The starting design is a helical minibinder of 72 residues that lays its first and fourth helices against ArgJ, a bifunctional protein of bacterial arginine biosynthesis. All structures and binding effects described here are predicted by computation, and none has been measured.

Target sequence: MRDGEGATKFITVAVEGGQTVGECRQVGYAIGHSPLVKTAFFASDPNLGRILAAVGYAGINDLDVDGVRVWLDDVLVAENGGRAAAYQEEEGARVMAQAEITVRVDLGRGAAKASVYTCDFSYDYVKINADYRS

Starting binder: RNYRPLIFRLAMQAQDLLMYFDNNGIVDYPLARRVRDQLKAVMEVPEAKNFTPIIKDALRHMYEQMKELLAQ

Backbone model:
Amino acid sequence: MRDGEGATKFITVAVEGGQTVGECRQVGYAIGHSPLVKTAFFASDPNLGRILAAVGYAGINDLDVDGVRVWLDDVLVAENGGRAAAYQEEEGARVMAQAEITVRVDLGRGAAKASVYTCDFSYDYVKINADYRS
Amino acid sequence: RNYRPLIFRLAMQAQDLLMYFDNNGIVDYPLARRVRDQLKAVMEVPEAKNFTPIIKDALRHMYEQMKELLAQ
Repeated sequence: MRDGEGATKFITVAVEGGQTVGECRQVGYAIGHSPLVKTAFFASDPNLGRILAAVGYAGINDLDVDGVRVWLDDVLVAENGGRAAAYQEEEGARVMAQAEITVRVDLGRGAAKASVYTCDFSYDYVKINADYRS
Repeated sequence: RNYRPLIFRLAMQAQDLLMYFDNNGIVDYPLARRVRDQLKAVMEVPEAKNFTPIIKDALRHMYEQMKELLAQ
């Protein structure tokens, strides 16, 4: 119940438009480590607000969050600091029902890019490591 | 036979290693070598033929990331 069966999604966080590869990875880490983002993915909730919050807290100096765009797979969900004008919630739900999801983030600051890989579980990393080491 | 927990753990370890290097300029060489080797081993299991293209590409990319990190 509370153990390793809970993780249901593999998530690629593809960050582009950064000034450096390092800042792209920093944003990717912030999204990939966010417990709120992981919980939203586990619930199949296309919570663009939690993703934007993670970007805003990534520690990128002088980042204009209003200039950030976010896609779930091919679906633009965030632009201009909020929900994308053309975004339909049923398209977000379609993407979030999949077992493999790409979060694409364009920082709007340059040409660098990086990808970070994570999953949706908000669980017991210790149990997974213990099972592996056994 | 279920490789999902291992693949997810390797992804998190690779992420942590890269983040530590980006933040501190320091490579945990023993852990990076273990993650590199485990990624390669997972890509070579018989069940790997059934991994999705996304998982296969992610494993290959993480493997290359660990190789680059170890060359620092």

Along binder helix 1, Phe8 sits among target Ala7, Lys9, Phe10, Cys119 and Phe121, while Ala11 and Met12 rest on a target strand at Tyr117 and Thr118. Binder Gln15 reaches both that strand and a target helix carrying Arg25, Tyr29 and His33, which binder Asp16, Leu18, Met19 and Asp22 also engage. The binder's loop residue Thr52 and helix 4 residues Ile54, Ile55, Ala58, His61 and Met62 cover a strand surface formed by target Glu100, Phe10 and Tyr117. This is the first working design, and all substitutions are made in the binder.

## Variant 1: position 61

His61→Phe is predicted to impair binding. The histidine lies against target Tyr117 and hydrogen-bonds to it. Phenylalanine keeps the packing and reaches target Ser115, but cannot form the bond. The pose also shifts and binder Gln15 loses target His33, so the cost may extend beyond one bond.

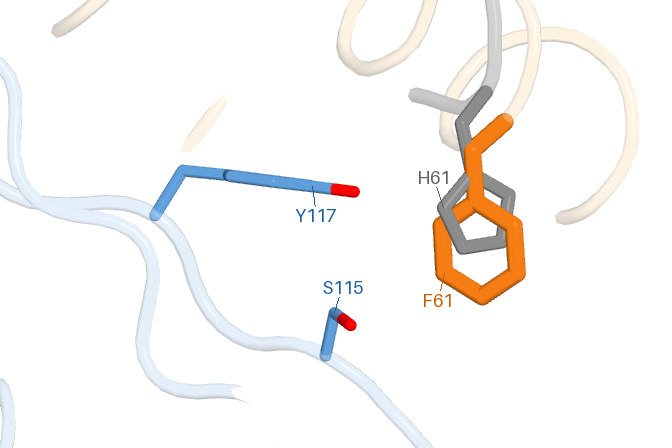
His61→Phe, with the old side chain in gray, the new one in orange and target Ser115 and Tyr117 in blue. Dashes in these pictures mark polar contacts in a single prediction; the text follows the consensus of the predictions, so the two can differ.

## Variant 2: positions 9 and 58

Arg9→Tyr + Ala58→Asp comes out behind in the prediction. Where arginine has no lasting partner, tyrosine meets target Tyr123, Val126, Lys127 and Ala130. Aspartate adds a hydrogen bond to target Thr12 but places a charge against target Phe10 and Tyr117. Shielding that charge from water may outweigh the new contacts, although the two effects are not separated.

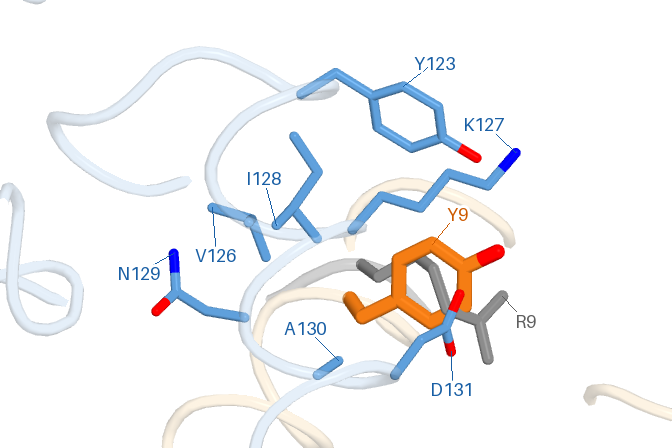
Arg9→Tyr beside target Tyr123, Val126, Lys127 and Ala130.

## Variant 3: position 15

With Gln15→Asn, predicted binding is essentially unchanged, and glutamine stays. The shorter amide keeps target Tyr29 and the hydrogen bond to His33, but no longer reaches Val116 or the Tyr117 backbone. A new bond from binder Asn23 to target Gln26 may compensate.

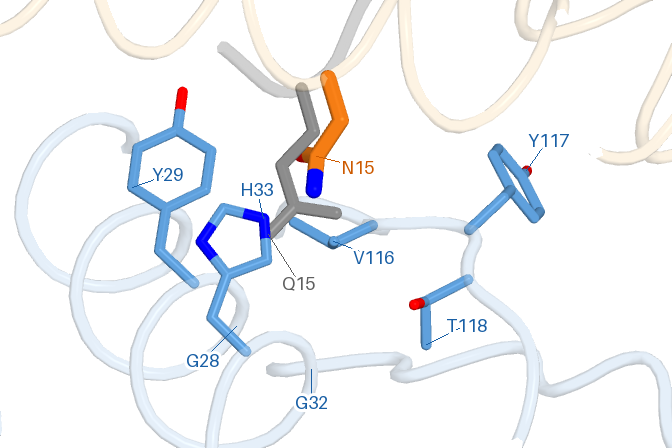
Gln15→Asn among target Tyr29, His33, Val116 and Tyr117.

## Variant 4: position 54

Ile54→Trp is expected to hurt binding severely. Isoleucine on helix 4 rests against target Glu100, whereas tryptophan only grazes it. The large, rigid indole probably cannot settle where a smaller aliphatic side chain fits.

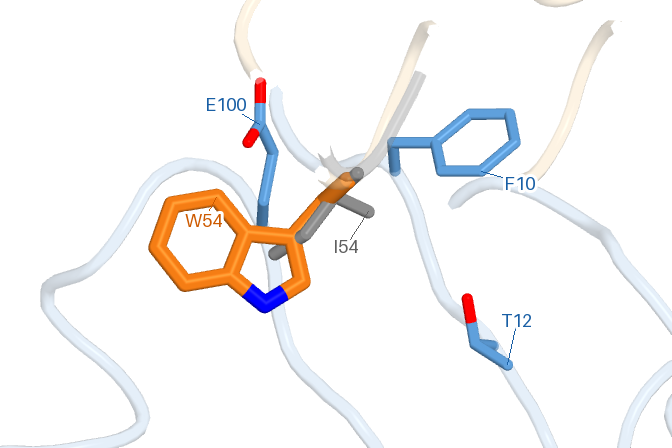
Ile54→Trp near target Phe10, Thr12 and Glu100.

## Variant 5: position 16

Asp16→Phe leaves predicted binding about level and is not adopted. Aspartate's hydrogen bond to target His33 disappears, and phenylalanine finds no stable partner. Binder Gln15 also loses that histidine, while binder Asn23 gains a bond to target Gln26. The bonds to target His33 therefore appear dispensable or replaceable.

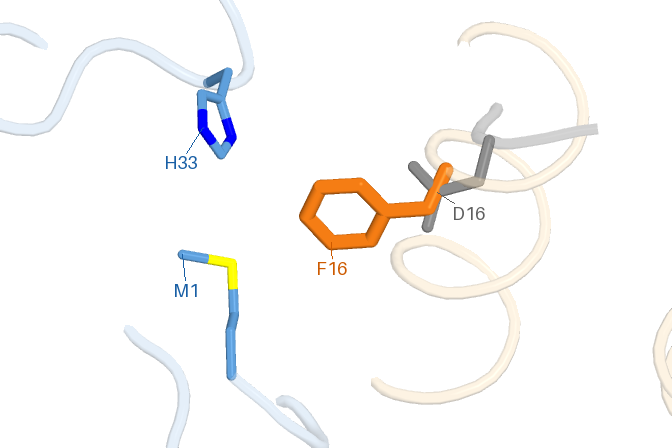
Asp16→Phe with target Met1 and His33.

## Variant 6: positions 26 and 30

Predicted binding is stronger with Ile26→Lys + Pro30→Ala, which becomes the working design. Neither position, in a loop and in helix 2 respectively, holds a target contact before or after, so contacts do not explain the gain. Lysine suits solvent exposure and alanine favors helices, making an effect on the binder's own fold possible.

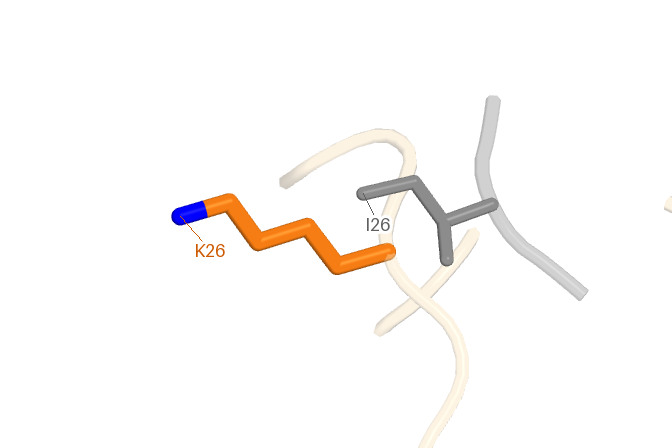
Ile26→Lys, with no target residue near enough to draw.

## Variant 7: position 14

Ala14→Ser is predicted to improve binding and is carried forward. It adds a small hydroxyl group to helix 1, but neither alanine nor serine consistently touches the target, and the contacts offer no explanation.

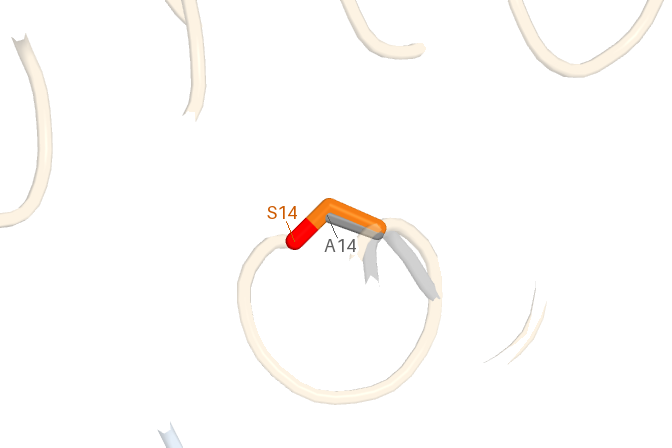
Ala14→Ser, with the old binder overlaid on the new pose and no target residue within drawing range.

## Variant 8: position 8

Phe8→Leu reduces predicted binding. In the working design the ring lies against target Lys9, Phe10 and Cys119, and leucine exchanges Lys9 for Val126. Binder Arg9 gains contact with target Ala130 and a salt bridge to Asp131, without making up the difference. A flat aromatic ring seems to suit this junction of loop and strands better than a branched chain.

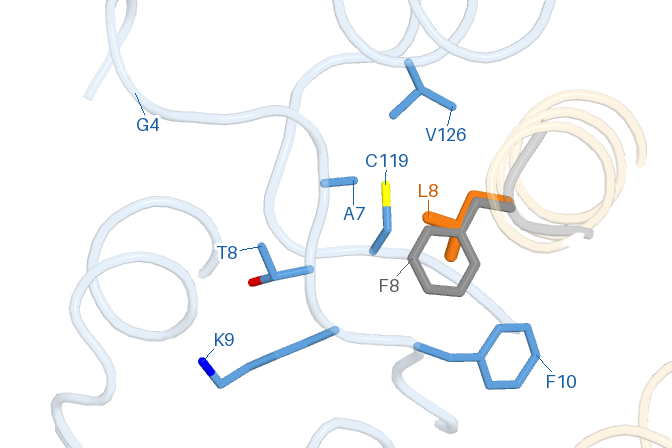
Phe8→Leu among target Lys9, Phe10, Cys119 and Val126.

## Variant 9: positions 8 and 55

For Phe8→Tyr + Ile55→Val, predicted binding is weaker. Tyrosine retains the ring's contacts and adds target Ala7 and Thr8, although binder Arg4 loses its bond to the Thr8 backbone. Valine, one carbon smaller than isoleucine, scarcely reaches target Phe10 and Glu100. Looser packing on helix 4 is a plausible cause, but the tyrosine may contribute.

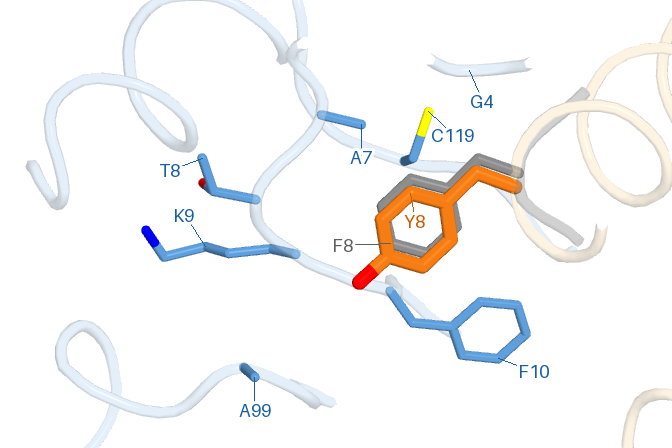
Phe8→Tyr beside target Ala7, Thr8, Lys9, Phe10 and Cys119.

## Variant 10: positions 7 and 55

Ile7→Leu + Ile55→Leu falls far behind in the prediction. Position 7 only brushes target Phe10 in either form. Binder Leu55 keeps target Phe10 but loses Glu100; elsewhere, binder Met62 gains target Phe10 and the Met19 backbone loses its bond to target Tyr29. Because leucine and isoleucine are isomers, the result suggests that branching matters at one or both positions.

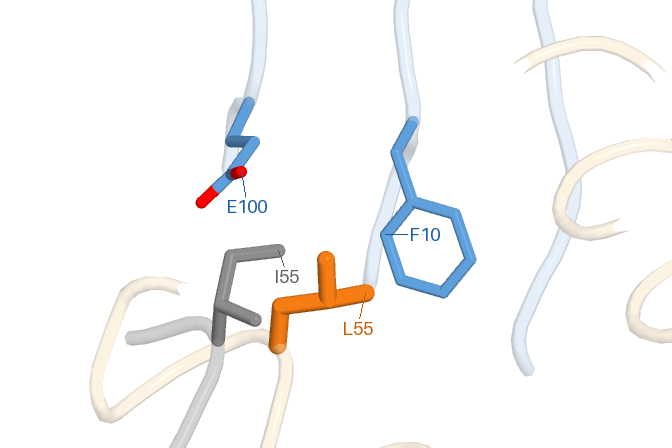
Ile55→Leu next to target Phe10 and Glu100.

## Variant 11: positions 4 and 15

Arg4→Lys + Gln15→Leu comes out ahead in the prediction, and both substitutions join the working design. Lysine gives up arginine's salt bridge to target Glu100 and its bonds to the Thr8 and Ala99 backbones. Leucine loses glutamine's bond to the target Tyr117 backbone, but keeps Val116 and nestles against Tyr29, Gly32 and His33 on the target helix. Binder Leu18 now packs against target Tyr29, and binder Gln65 bonds to the target Ser115 backbone. Nonpolar filling between helix and strand probably outweighs the lost polar contacts, although leucine is not tested alone.

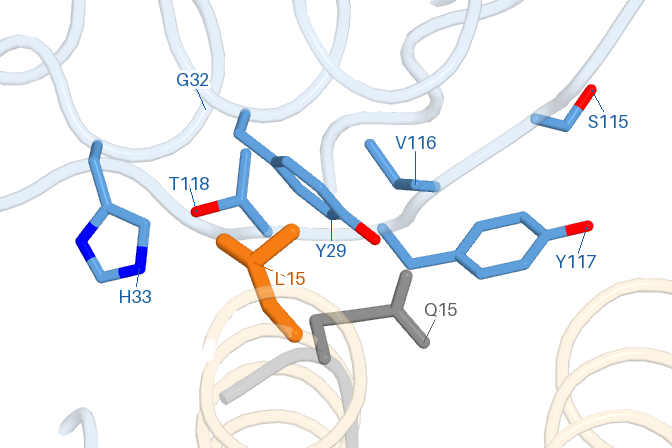
Gln15→Leu among target Tyr29, Gly32, His33, Val116 and Tyr117.

## Variant 12: positions 8 and 15

Phe8→Tyr + Leu15→Asn is expected to hurt binding. Tyrosine here trades target Thr8 and Lys9 for Tyr125. Asparagine restores a bond to the target Tyr117 backbone but gives up all of leucine's packing. This fits a preference for nonpolar bulk at position 15, though either substitution could be responsible.

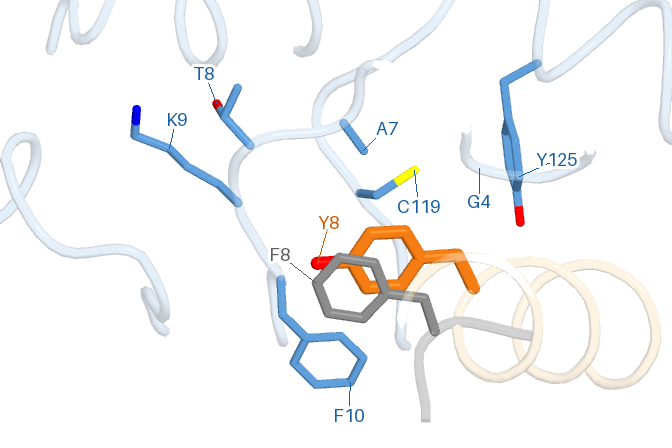
Phe8→Tyr with target Ala7, Phe10, Cys119 and Tyr125.

## Variant 13: positions 15 and 62

Predicted binding is greatly reduced by Leu15→Ala + Met62→Ala. Binder Ala15 makes only glancing contact with the site leucine fills, and Ala62 no longer reaches target Tyr117. Binder Ile55 also loses target Glu100, and Gln65 its bond to target Ser115. Together, the truncations probably remove too much hydrophobic surface from the two helices.

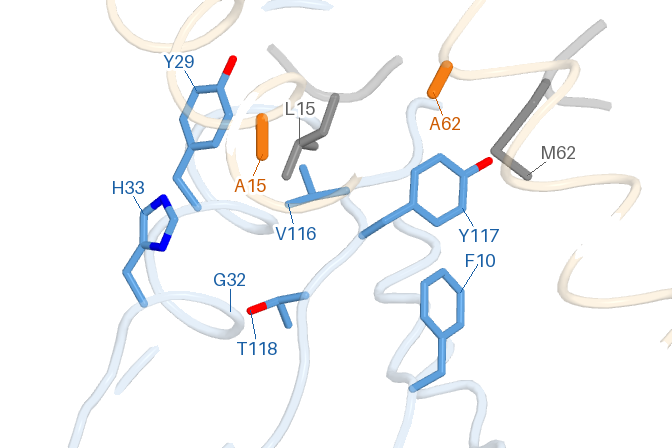
Leu15→Ala + Met62→Ala opposite target Tyr29, His33, Val116 and Tyr117.

## Variant 14: positions 8 and 61

Phe8→Leu + His61→Asp gives weaker predicted binding. Leucine gains target Thr118 but leaves the target loop from Ala7 to Lys9, and the pose shifts. Aspartate preserves both the bond and the packing with target Tyr117. Since Phe8→Leu is unfavorable alone, it may account for the loss, leaving aspartate's effect unresolved.

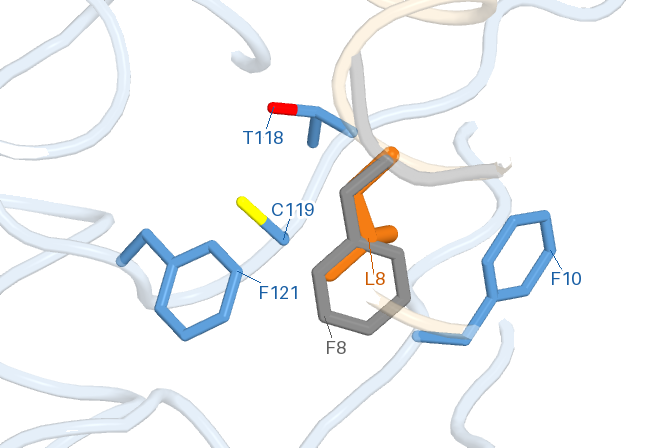
Phe8→Leu near target Phe10, Thr118 and Cys119, with the old binder overlaid on the new pose.

## Variant 15: positions 8 and 9

Phe8→Trp + Arg9→Asp is predicted to impair binding. Despite its size, tryptophan loses target Ala7 and Thr8. Arginine's faint contact with target Asp3 vanishes with the charge reversal. A poorer ring fit, repulsion between the aspartates, or both could be at work.

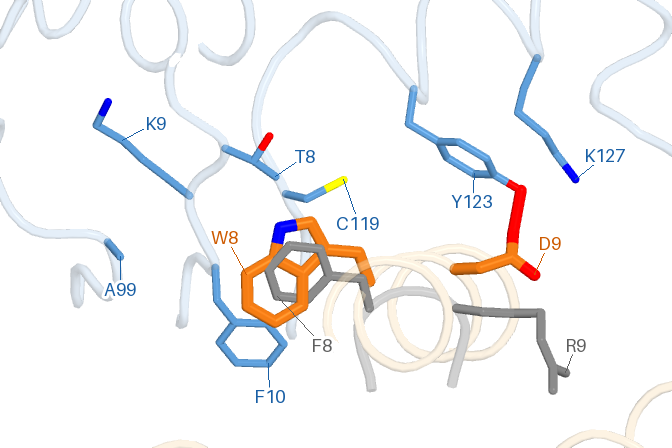
Phe8→Trp + Arg9→Asp with target Lys9, Phe10, Cys119, Tyr123 and Lys127.

## Variant 16: positions 9 and 54

Arg9→Ile + Ile54→Leu makes little difference to predicted binding and is not kept. Binder Ile9 meets target Val126 and Lys127, while Leu54 retains target Glu100 and adds Phe10. Binder Met12 and Gln13 also reach target Tyr123. The broader interface brings no clear benefit, which the contacts alone do not explain.

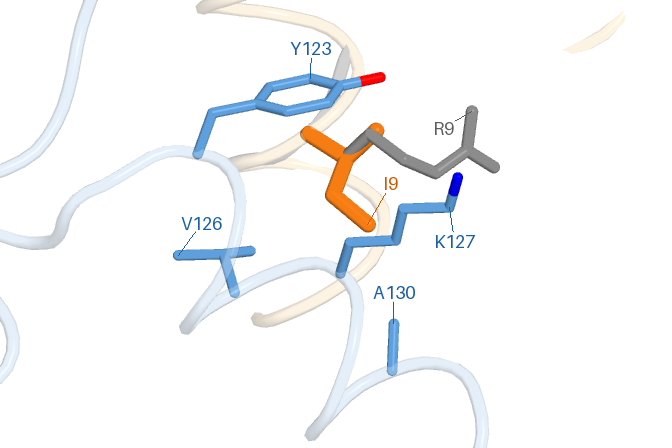
Arg9→Ile beside target Tyr123, Val126 and Lys127, with the old binder overlaid on the new pose.

## Variant 17: positions 12 and 62

With Met12→Ser + Met62→Tyr, predicted binding is much weaker. Serine loses methionine's packing against target Thr118 and Cys119. Tyrosine stays on target Tyr117 and adds a bond to its backbone, but the pose shifts, and binder Ile7, Phe8 and Ala11 lose contacts. Helix 1 may be unseated by the missing methionine, the bulkier tyrosine, or both.

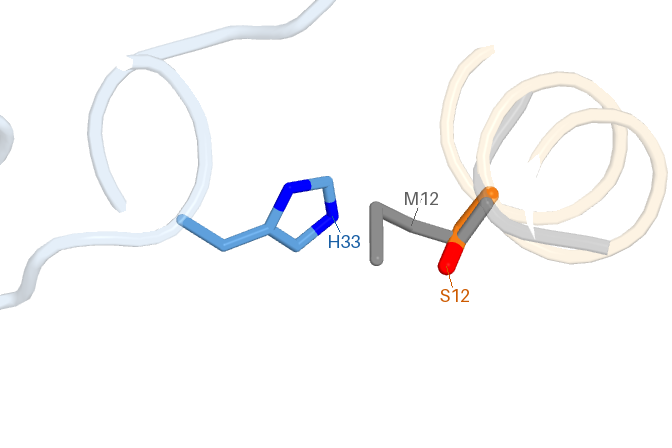
Met12→Ser near target His33, with the old binder overlaid on the new pose.

## The final design and the target's preferences

The best design is variant 11, which carries Arg4→Lys + Ala14→Ser + Gln15→Leu + Ile26→Lys + Pro30→Ala. Its predicted binding is far stronger than that of the starting design, and its interface is modelled with confidence.

Final binder: RNYKPLIFRLAMQSLDLLMYFDNNGKVDYALARRVRDQLKAVMEVPEAKNFTPIIKDALRHMYEQMKELLAQ

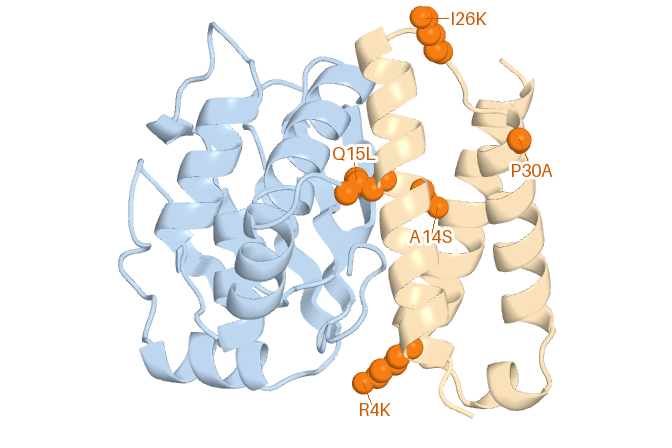
The final complex, with the target in pale blue, the binder in pale orange and the substituted side chains as orange spheres.

The predictions favor a closely fitted hydrophobic face. On binder helix 1, this means phenylalanine at position 8 against target Phe10 and the adjoining loop, probably methionine at 12, and leucine at 15 between the target's helix and strand. On helix 4, they favor a medium aliphatic residue at 54, isoleucine at 55 and a small, uncharged residue at 58, with histidine at 61 and methionine at 62 over target Tyr117. The preferences at 12, 15, 55, 58 and 62 rest on paired substitutions and are less certain. Polar contacts border this face, including binder Asp22 with target Arg25, though that pairing is untested.

The predictions disfavor tryptophan at 54, leucine at 8, phenylalanine at 61, and variants that shorten or rebranch the central packing residues. Extra contacts from position 9 bring no evident gain, whereas substitutions outside the contact surface, at 14 and at 26 with 30, are expected to help.